Researcher: The target is SecB, a preprotein translocase subunit from Micromonosporaceae.

Its sequence: MTSKTVSSFAEFITLLSLKNVRVYEVSARRRDGFDTEEVPVDDGFSDLHVQQGISDEGFTFRARIEIRSERAIIRSDVAAIFEVAEEISRPPNEVLDEFAHEAGLPATMPYLRVYVQQAARLIGVSAPLIKHYWGSEMRQLEMRHDKPQDDEEDPEMLGQ

The starting minibinder: MIVKVIRENGKIYIIVEDDGNEIVKVFISEDEIRILPEYDDDDIAPPELVEKVLELVEEVLRE

A model of the two together, with the target as the first chain:
């Protein structure tokens, strides 16, 4: 059987419809005031890992965020599952990069933000801290998209 | 759907079951909360369930 080759973002998006959102983790841990020097400022630091691919379920866009501040470590891990209208091969990386910015992150970031905010509340950490990190991280992600390893030593990321 | 709340040694465990399958596990301690939907290809907990679990956790913590 011949899989269709997708050559552009515009073509790719016409084949996709959002089917489901899947949650893998929502967690928060309060730091005991033995804050390490590695979290030096109120702005904190966060990492965003993105993984995307085609499987029997369709096209999956998974995003995991970890926010580390002087007061807490907070994690949220979700995926958007897209139904694909016909069988396709994996799109070129430039198409996938555009998809991540234009569709994948917009589909997952609202969930990531709400869960991070709610988990922070549950452990008694201020919500304003989360707002500062999210804006900055979106711009930094666009410059650091190749930082995480996609399918290797990270046991919390399934890689599949 | 059944929700089990287990309180033991200052920790709280919440297990959400559907048709006898554990679909969400929650761990709560003095300084940590972890909500872990049980990953199964066909039975992943949807966001609406996670939102209800978060509300339940908040209620448990108010006690």
């Amino acid at each position: 059987m011949t899989s269709k080759t997708v050559s552009s973002f515009a073509e790719f998006i016409t084949l996709l419809s959002l089917k489901n959102v899947r949650v893998y983790e929502v967690s928060a841990r309060r730091r005991d005031g033995f804050d390490t020097e590695e979290v030096p400022v109120d702005d904190g630091f966060s990492d965003l890992h993105v993984q995307q691919g085609i499987s029997d379920e369709g096209f999956t866009f998974r995003a995991r965020i970890e926010i580390r501040s002087e007061r807490a470590i907070i994690r949220s891990d979700v995926a958007a599952i897209f139904e694909v209208a016909e069988e396709i091969s994996r799109p070129p990386n430039e198409v996938l990069d555009e998809f991540a910015h234009e569709a994948g992150l917009p589909a997952t970031m609202p969930y990531l933000r709400v869960y991070v905010q709610q988990a922070a509340r549950l452990i008694g950490v201020s919500a304003p801290l989360i707002k500062h990190y999210w804006g900055s991280e979106m711009r930094q992600l666009e410059m650091r998209h190749d930082k995480p390893q996609d399918d290797e030593e990270d046991p919390e990321m399934l890689g599949q | 759907m059944i929700v089990k709340v287990i309180r033991e040694n200052g920790k709280i465990y919440i297990i959400v079951e559907d048709d006898g399958n554990e679909i969400v596990k929650v761990f709560i301690s003095e300084d940590e909360i972890r909500i872990l939907p049980e990953y199964d290809d066909d039975d992943i907990a949807p966001p609406e369930l996670v939102e209800k679990v978060l509300e339940l956790v908040e209620e448990v913590l108010r006690e």

Where do they meet?

Modeller: A binder strand pairs with the target strand spanning Asn20 to Arg30, and the binder's helix lies against target Tyr111, Tyr115, Gln118, Arg121 and Leu122. These structures and binding effects, however plausible, are predictions rather than measurements.

Researcher: Binder Arg34 forms a salt bridge with target Glu25 and touches Ser27. If we mutate arginine 34 to glutamate, does the binder hold on differently?

Modeller: Yes, its predicted hold weakens, so the start remains the incumbent, our best so far. Glutamate still touches target Ser27 but probably repels Glu25.

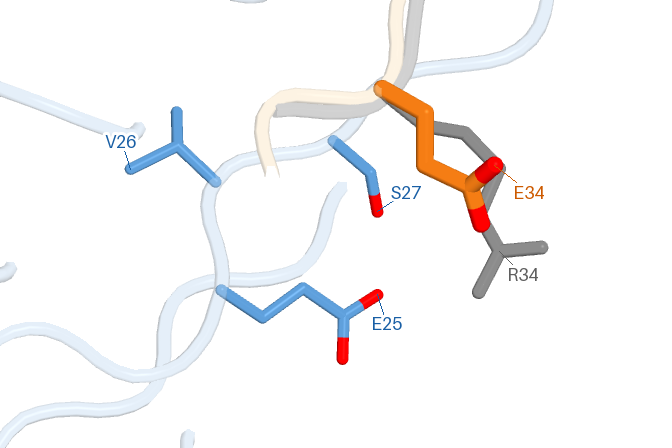
Arginine 34 to glutamate, with the old side chain gray, the new orange, and target Glu25, Val26 and Ser27 blue. Here and below, any dashes link polar atoms that lie close in one sampled model; the text follows the consensus of the predictions, so the two can differ.

Researcher: Binder loop residue Ile44 grazes target Arg22. Briefly: isoleucine 44 to phenylalanine and binding?

Modeller: A predicted improvement, making this mutant the incumbent. The ring rests against target Asn20 and Arg22, probably covering surface that isoleucine cannot reach.

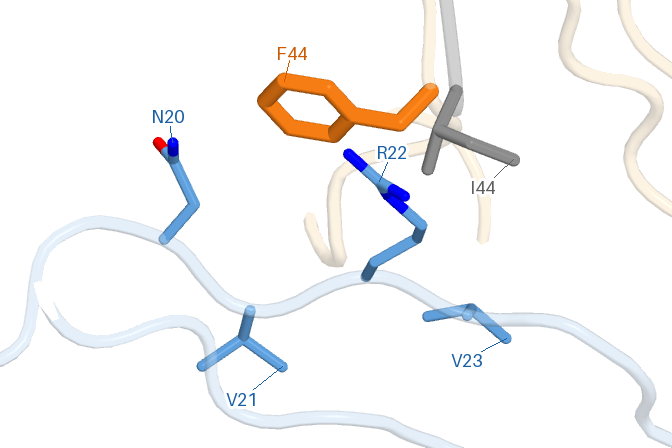
Isoleucine 44 to phenylalanine, beside target Asn20 and Arg22.

Researcher: Binder Glu32, Leu36 and Phe44 touch target Arg29, Glu25 and the Asn20/Arg22 pair, respectively. Is binding lost with glutamate 32 to aspartate, leucine 36 to phenylalanine and phenylalanine 44 to valine?

Modeller: Yes, predicted binding declines sharply, and the incumbent stays. No reliable bound arrangement emerges. Losing the loop's ring may contribute, but the mutations cannot be separated.

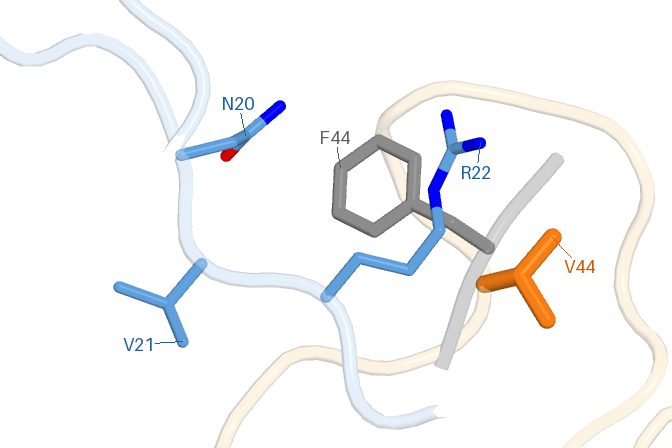
Phenylalanine 44 to valine, with target Asn20, Val21 and Arg22.

Researcher: Binder Glu32 and Phe44 have those same partners, and Leu61 touches target Leu122. Does the hold change with glutamate 32 to glutamine, phenylalanine 44 to leucine and leucine 61 to methionine?

Modeller: Yes, it is predicted to loosen, so none is kept. Glutamine and methionine preserve their contacts, while leucine finds no lasting partner, making the missing ring the likeliest cause.

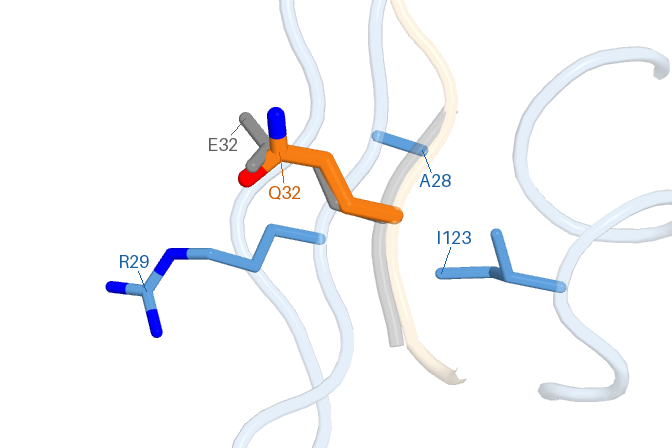
Glutamate 32 to glutamine, near target Ala28, Arg29 and Ile123.

Researcher: Binder Asp42 brushes target Arg22, Val50 sits against target Val23 and Tyr115, and Glu58 meets target Arg121 and Leu122. What about aspartate 42 to alanine, valine 50 to glycine and glutamate 58 to glutamine?

Modeller: They badly impair predicted binding and are dropped. The binder's placement becomes uncertain. Glycine could leave a cavity and loosen the helix, while glutamine cannot form a salt bridge.

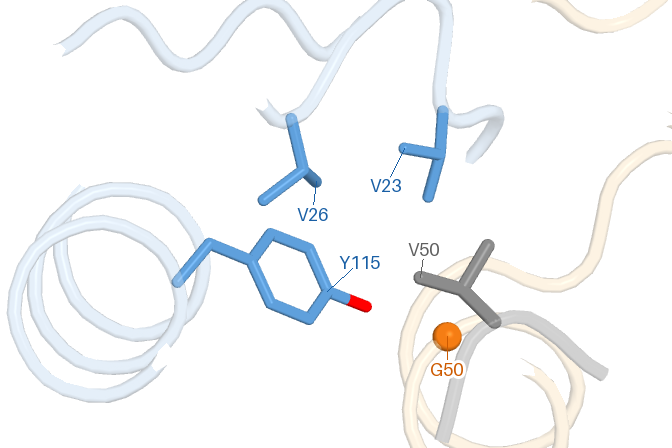
Valine 50 to glycine, overlaid on the incumbent's pose, with target Val23, Val26 and Tyr115.

Researcher: Binder Ile33 pairs backbones with target Ala28 and touches Leu122 and Ile123. Is binding lost with isoleucine 33 to valine?

Modeller: No, it is predicted to be about the same, and the incumbent stays. Valine loses target Ile123 but keeps Ala28 and Leu122, which apparently suffice.

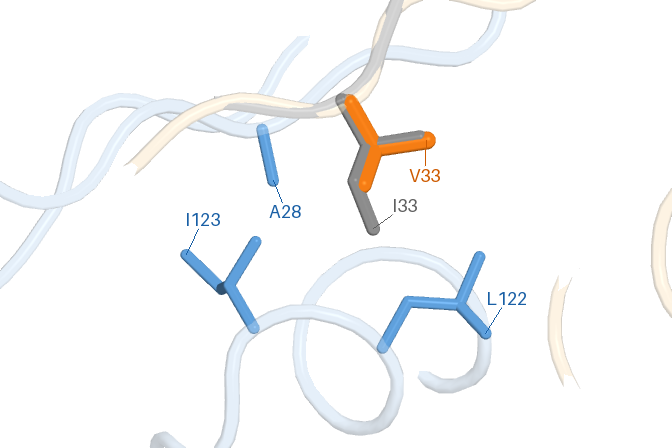
Isoleucine 33 to valine, with target Ala28, Leu122 and Ile123.

Researcher: Binder Glu22 and Glu38 lack stable target contacts. If we combine that same isoleucine 33 to valine with glutamate 22 to valine and glutamate 38 to tyrosine, does the hold differ?

Modeller: Yes, this mutant is predicted to hold better, and all three carry forward. Binder Val33 keeps isoleucine's partners, and the other two still make no lasting contact. Elsewhere, binder Phe44 trades target Asn20 for Tyr24, and binder Arg34 loses its salt bridge. The contacts don't explain the gain.

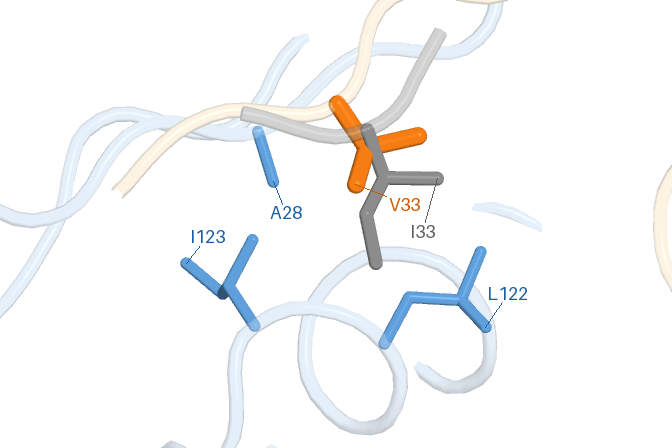
Isoleucine 33 to valine, beside target Ala28, Leu122 and Ile123.

Researcher: Binder Tyr13 has no regular partner, Pro37 touches target Tyr24, and Glu58 bridges to target Arg121. Briefly: tyrosine 13 to methionine, proline 37 to leucine and glutamate 58 to valine?

Modeller: They impair modelled binding, so the incumbent stands. The binder shifts, methionine reaches target Gln160, and leucine adds target Val23 and a backbone hydrogen bond to Tyr24. The shift and the lost Arg121 bridge may outweigh these additions.

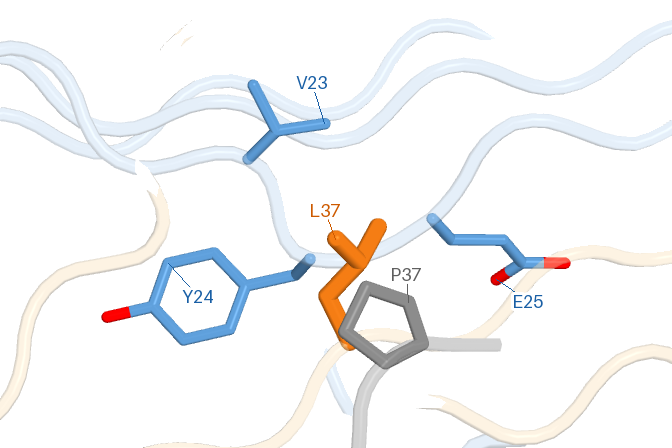
Proline 37 to leucine, with target Val23, Tyr24 and Glu25.

Researcher: Binder Ile35 pairs with and packs against target Val26, Phe44 touches target Arg22 and Tyr24, and Leu54 meets target Tyr115 and Gln118. Is binding lost with isoleucine 35 to threonine, phenylalanine 44 to tyrosine and leucine 54 to glutamate?

Modeller: Yes, expected binding falls steeply, and none is kept. There is no dependable pose, perhaps because burying the added polar groups strips them of water.

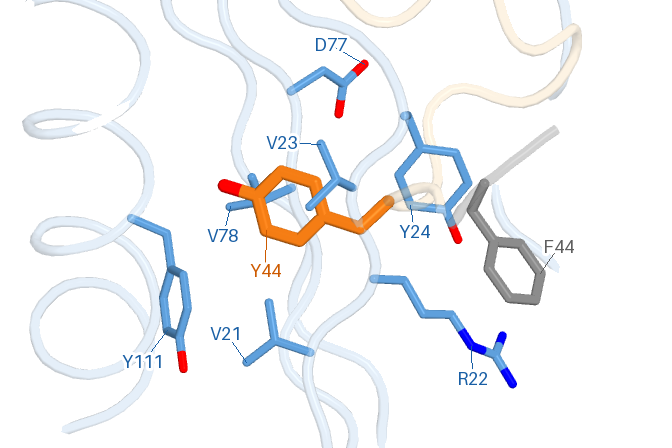
Phenylalanine 44 to tyrosine, overlaid on the incumbent's pose, near target Arg22 and Tyr24.

Researcher: Binder Ile6 has no stable contact, while Glu58 and Leu61 both touch target Leu122. Does the hold change with isoleucine 6 to methionine, glutamate 58 to aspartate and leucine 61 to phenylalanine?

Modeller: Yes, the computed hold weakens, leaving the incumbent in place. Phenylalanine still touches target Leu122, whereas aspartate keeps only the Arg121 bridge. Glutamate's length may therefore matter alongside its charge, though this mutant doesn't isolate that.

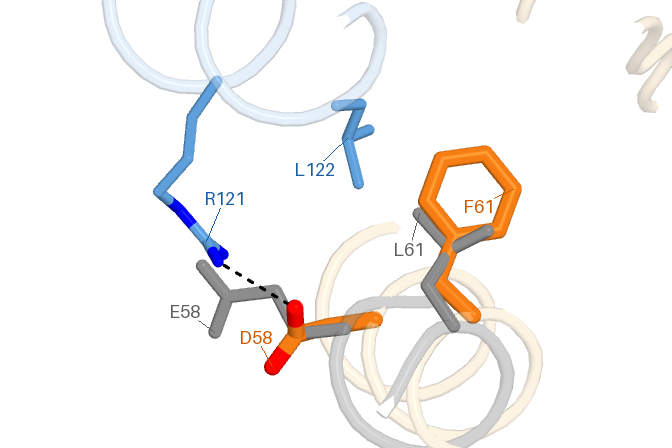
Glutamate 58 to aspartate and leucine 61 to phenylalanine, with target Arg121 and Leu122.

Researcher: Binder Pro37 touches target Tyr24, Pro47 nestles among target Val21, Val23 and Tyr111, and Leu54 meets target Tyr115 and Gln118. What do proline 37 to asparagine, proline 47 to valine and leucine 54 to alanine do?

Modeller: They severely impair predicted binding and are discarded. The binder moves, and asparagine gains hydrogen bonds to the target backbone, but valine retains only Tyr111 and alanine hardly reaches the target. Lost hydrophobic packing probably dominates.

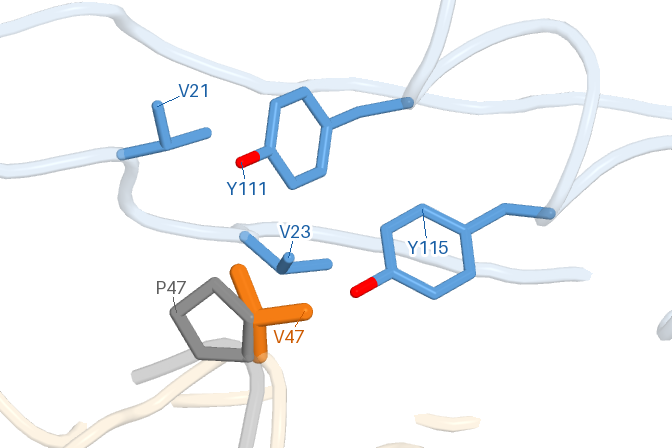
Proline 47 to valine, with target Val21, Val23, Tyr111 and Tyr115.

Researcher: Is binding lost with isoleucine 35 to threonine alone, where the binder packs against target Val26?

Modeller: Yes, predicted binding declines greatly, so isoleucine stays. Threonine keeps the backbone pairing and adds a hydrogen bond to Val26's backbone, but no longer packs against it. Binder Pro37 also loses target Tyr24. An extra hydrogen bond seems a poor substitute for nonpolar contact here.

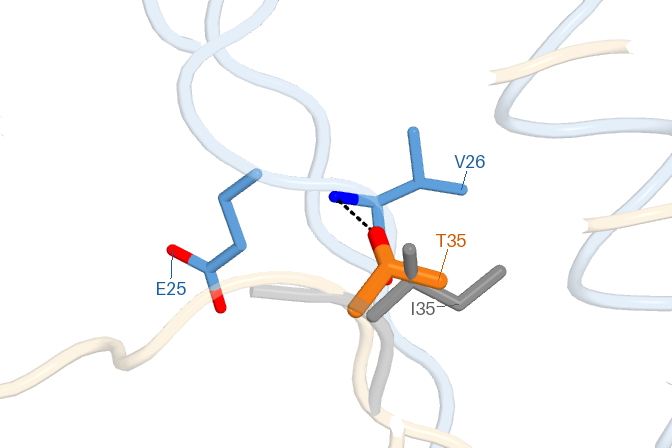
Isoleucine 35 to threonine, beside target Glu25 and Val26.

Researcher: Binder Ile35 rests on target Val26, Asp43 skims target Val23 and Tyr24, and Glu58 pairs with target Arg121. Do isoleucine 35 to leucine, aspartate 43 to leucine and glutamate 58 to asparagine alter the hold?

Modeller: Yes, it weakens in the prediction, and the incumbent remains. The loop contact stays marginal, while the Val26 packing and Arg121 bridge disappear. Either loss could be responsible, and the first suggests that side-chain shape matters.

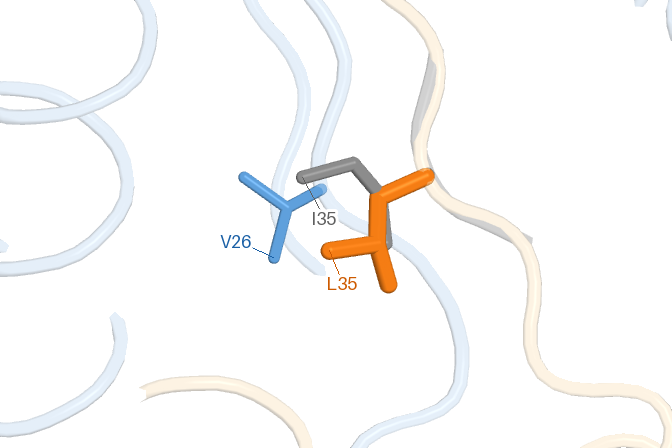
Isoleucine 35 to leucine, with target Val26.

Researcher: Binder Ile6 lacks a steady partner, while Ile35 and Pro37 touch target Val26 and Tyr24. Briefly: isoleucine 6 to tyrosine, isoleucine 35 to asparagine and proline 37 to valine?

Modeller: Predicted binding is far worse, and nothing carries forward. No trustworthy pose appears. A polar residue facing target Val26 is a plausible cause, given the threonine result.

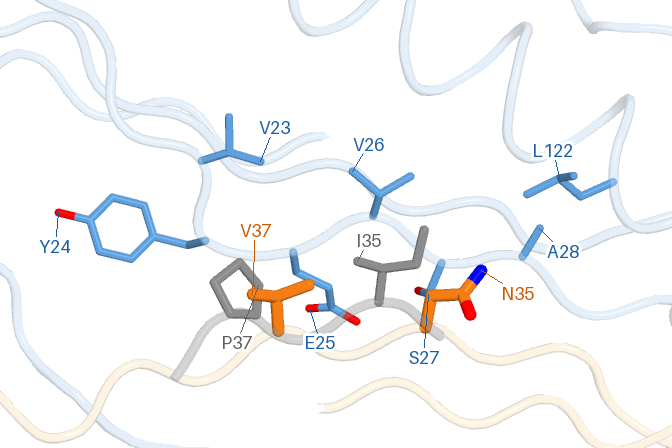
Isoleucine 35 to asparagine and proline 37 to valine, overlaid on the incumbent's pose, near target Tyr24 and Val26.

Researcher: Binder Asp43 skims target Val23 and Tyr24, Ala45 pairs backbones with that Val23, and Glu58 meets target Arg121 and Leu122. Is binding lost with aspartate 43 to alanine, alanine 45 to leucine and glutamate 58 to isoleucine?

Modeller: Yes, computed binding declines, so the incumbent stays. The backbone bond survives, but the Arg121 bridge goes and binder Leu61 leaves target Leu122, which points tentatively to the helix.

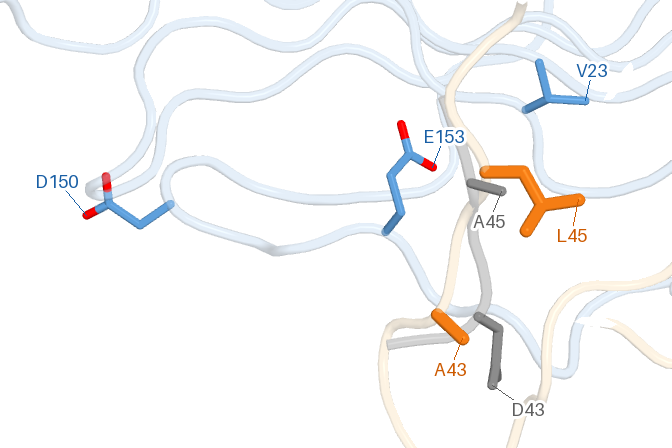
Alanine 45 to leucine and aspartate 43 to alanine, with target Val23, Asp150 and Glu153.

Researcher: Binder Pro37 touches target Tyr24, Tyr39 now has no stable contact, and Val50 meets target Val23 and Tyr115. With proline 37 to glycine, tyrosine 39 to glutamate and valine 50 to isoleucine, is the hold different?

Modeller: Yes, this mutant is predicted to hold better and becomes the incumbent. Glycine, which has the amide hydrogen proline lacks, pairs backbones with target Tyr24. Glutamate hydrogen-bonds to Tyr24 and bridges to target Arg22, despite lying near target Glu57. Isoleucine keeps valine's partners, and binder Arg34 regains its bridge. Any of these could contribute.

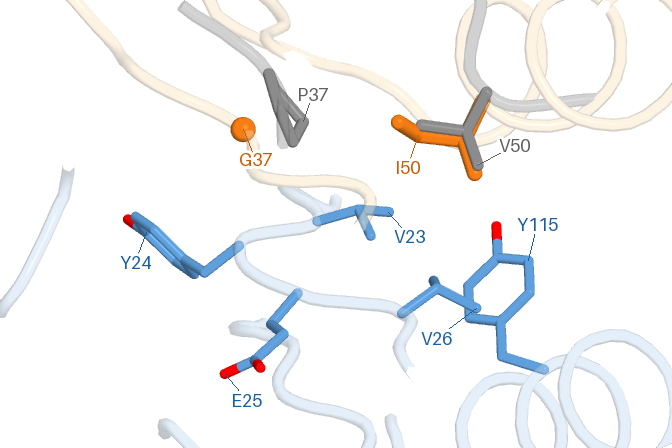
Valine 50 to isoleucine and proline 37 to glycine, with target Val23, Tyr24 and Tyr115.

Researcher: Binder Asp31 pairs backbones with target Arg30. Briefly: aspartate 31 to tryptophan and binding?

Modeller: No clear predicted effect, so aspartate stays. Tryptophan keeps that bond and leans on target Arg29 and Arg30, whose flexible side chains may offer little burial.

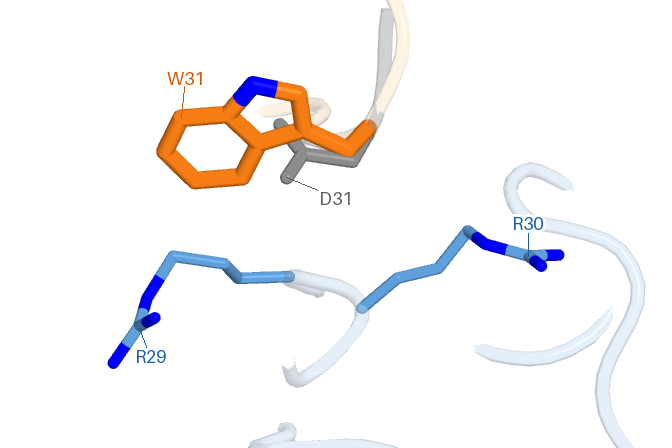
Aspartate 31 to tryptophan, beside target Arg29 and Arg30.

Researcher: Binder Phe44 touches target Asn20 and Arg22, Pro47 meets target Val21, Val23 and Tyr111, and Ile50 contacts target Val23 and Tyr115. Is binding lost with phenylalanine 44 to arginine, proline 47 to tyrosine and isoleucine 50 to leucine?

Modeller: Yes, predicted binding drops sharply, and none is kept. Leucine preserves its contacts, but arginine puts positive charge against target Arg22, and tyrosine retains only Tyr111. Repulsion and poorer fit probably combine.

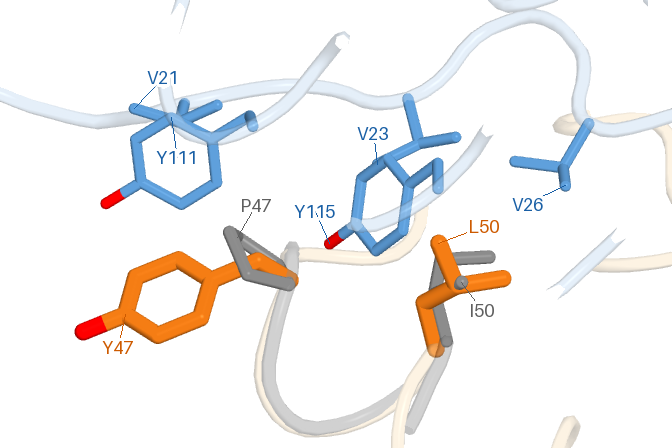
Proline 47 to tyrosine and isoleucine 50 to leucine, with target Val21, Val23, Tyr111 and Tyr115.

Researcher: Which design is best overall?

Modeller: The incumbent, predicted to bind far better than the start, carries Val22, Val33, Gly37, Tyr38, Glu39, Phe44 and Ile50.

Its sequence: MIVKVIRENGKIYIIVEDDGNVIVKVFISEDEVRILGYEDDDDFAPPELIEKVLELVEEVLRE

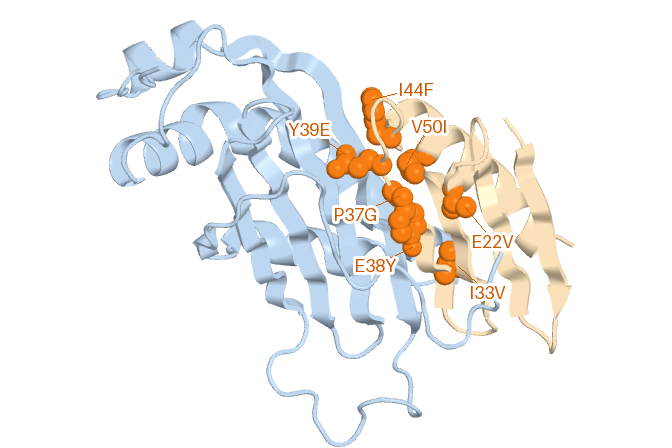
The whole final complex, with the target pale blue, the binder pale orange and side chains that differ from the start as orange spheres.

Researcher: What does this target want from a binder?

Modeller: The predictions favor a paired strand with isoleucine at binder position 35 against target Val26, arginine at 34 near target Glu25, and valine or isoleucine at 33. In the loop, they favor phenylalanine at 44 against target Arg22.

Evidence from combined mutations is less certain. It supports binder Gly37 and Glu39 beside target Tyr24, a nonpolar helix face of binder Pro47, Ile50 and Leu54, and binder Glu58 reaching target Arg121 and Leu122.

The predictions disfavor polar residues at binder position 35, shrinking that helix face, negative charge facing target Glu25 and, probably, positive charge facing target Arg22.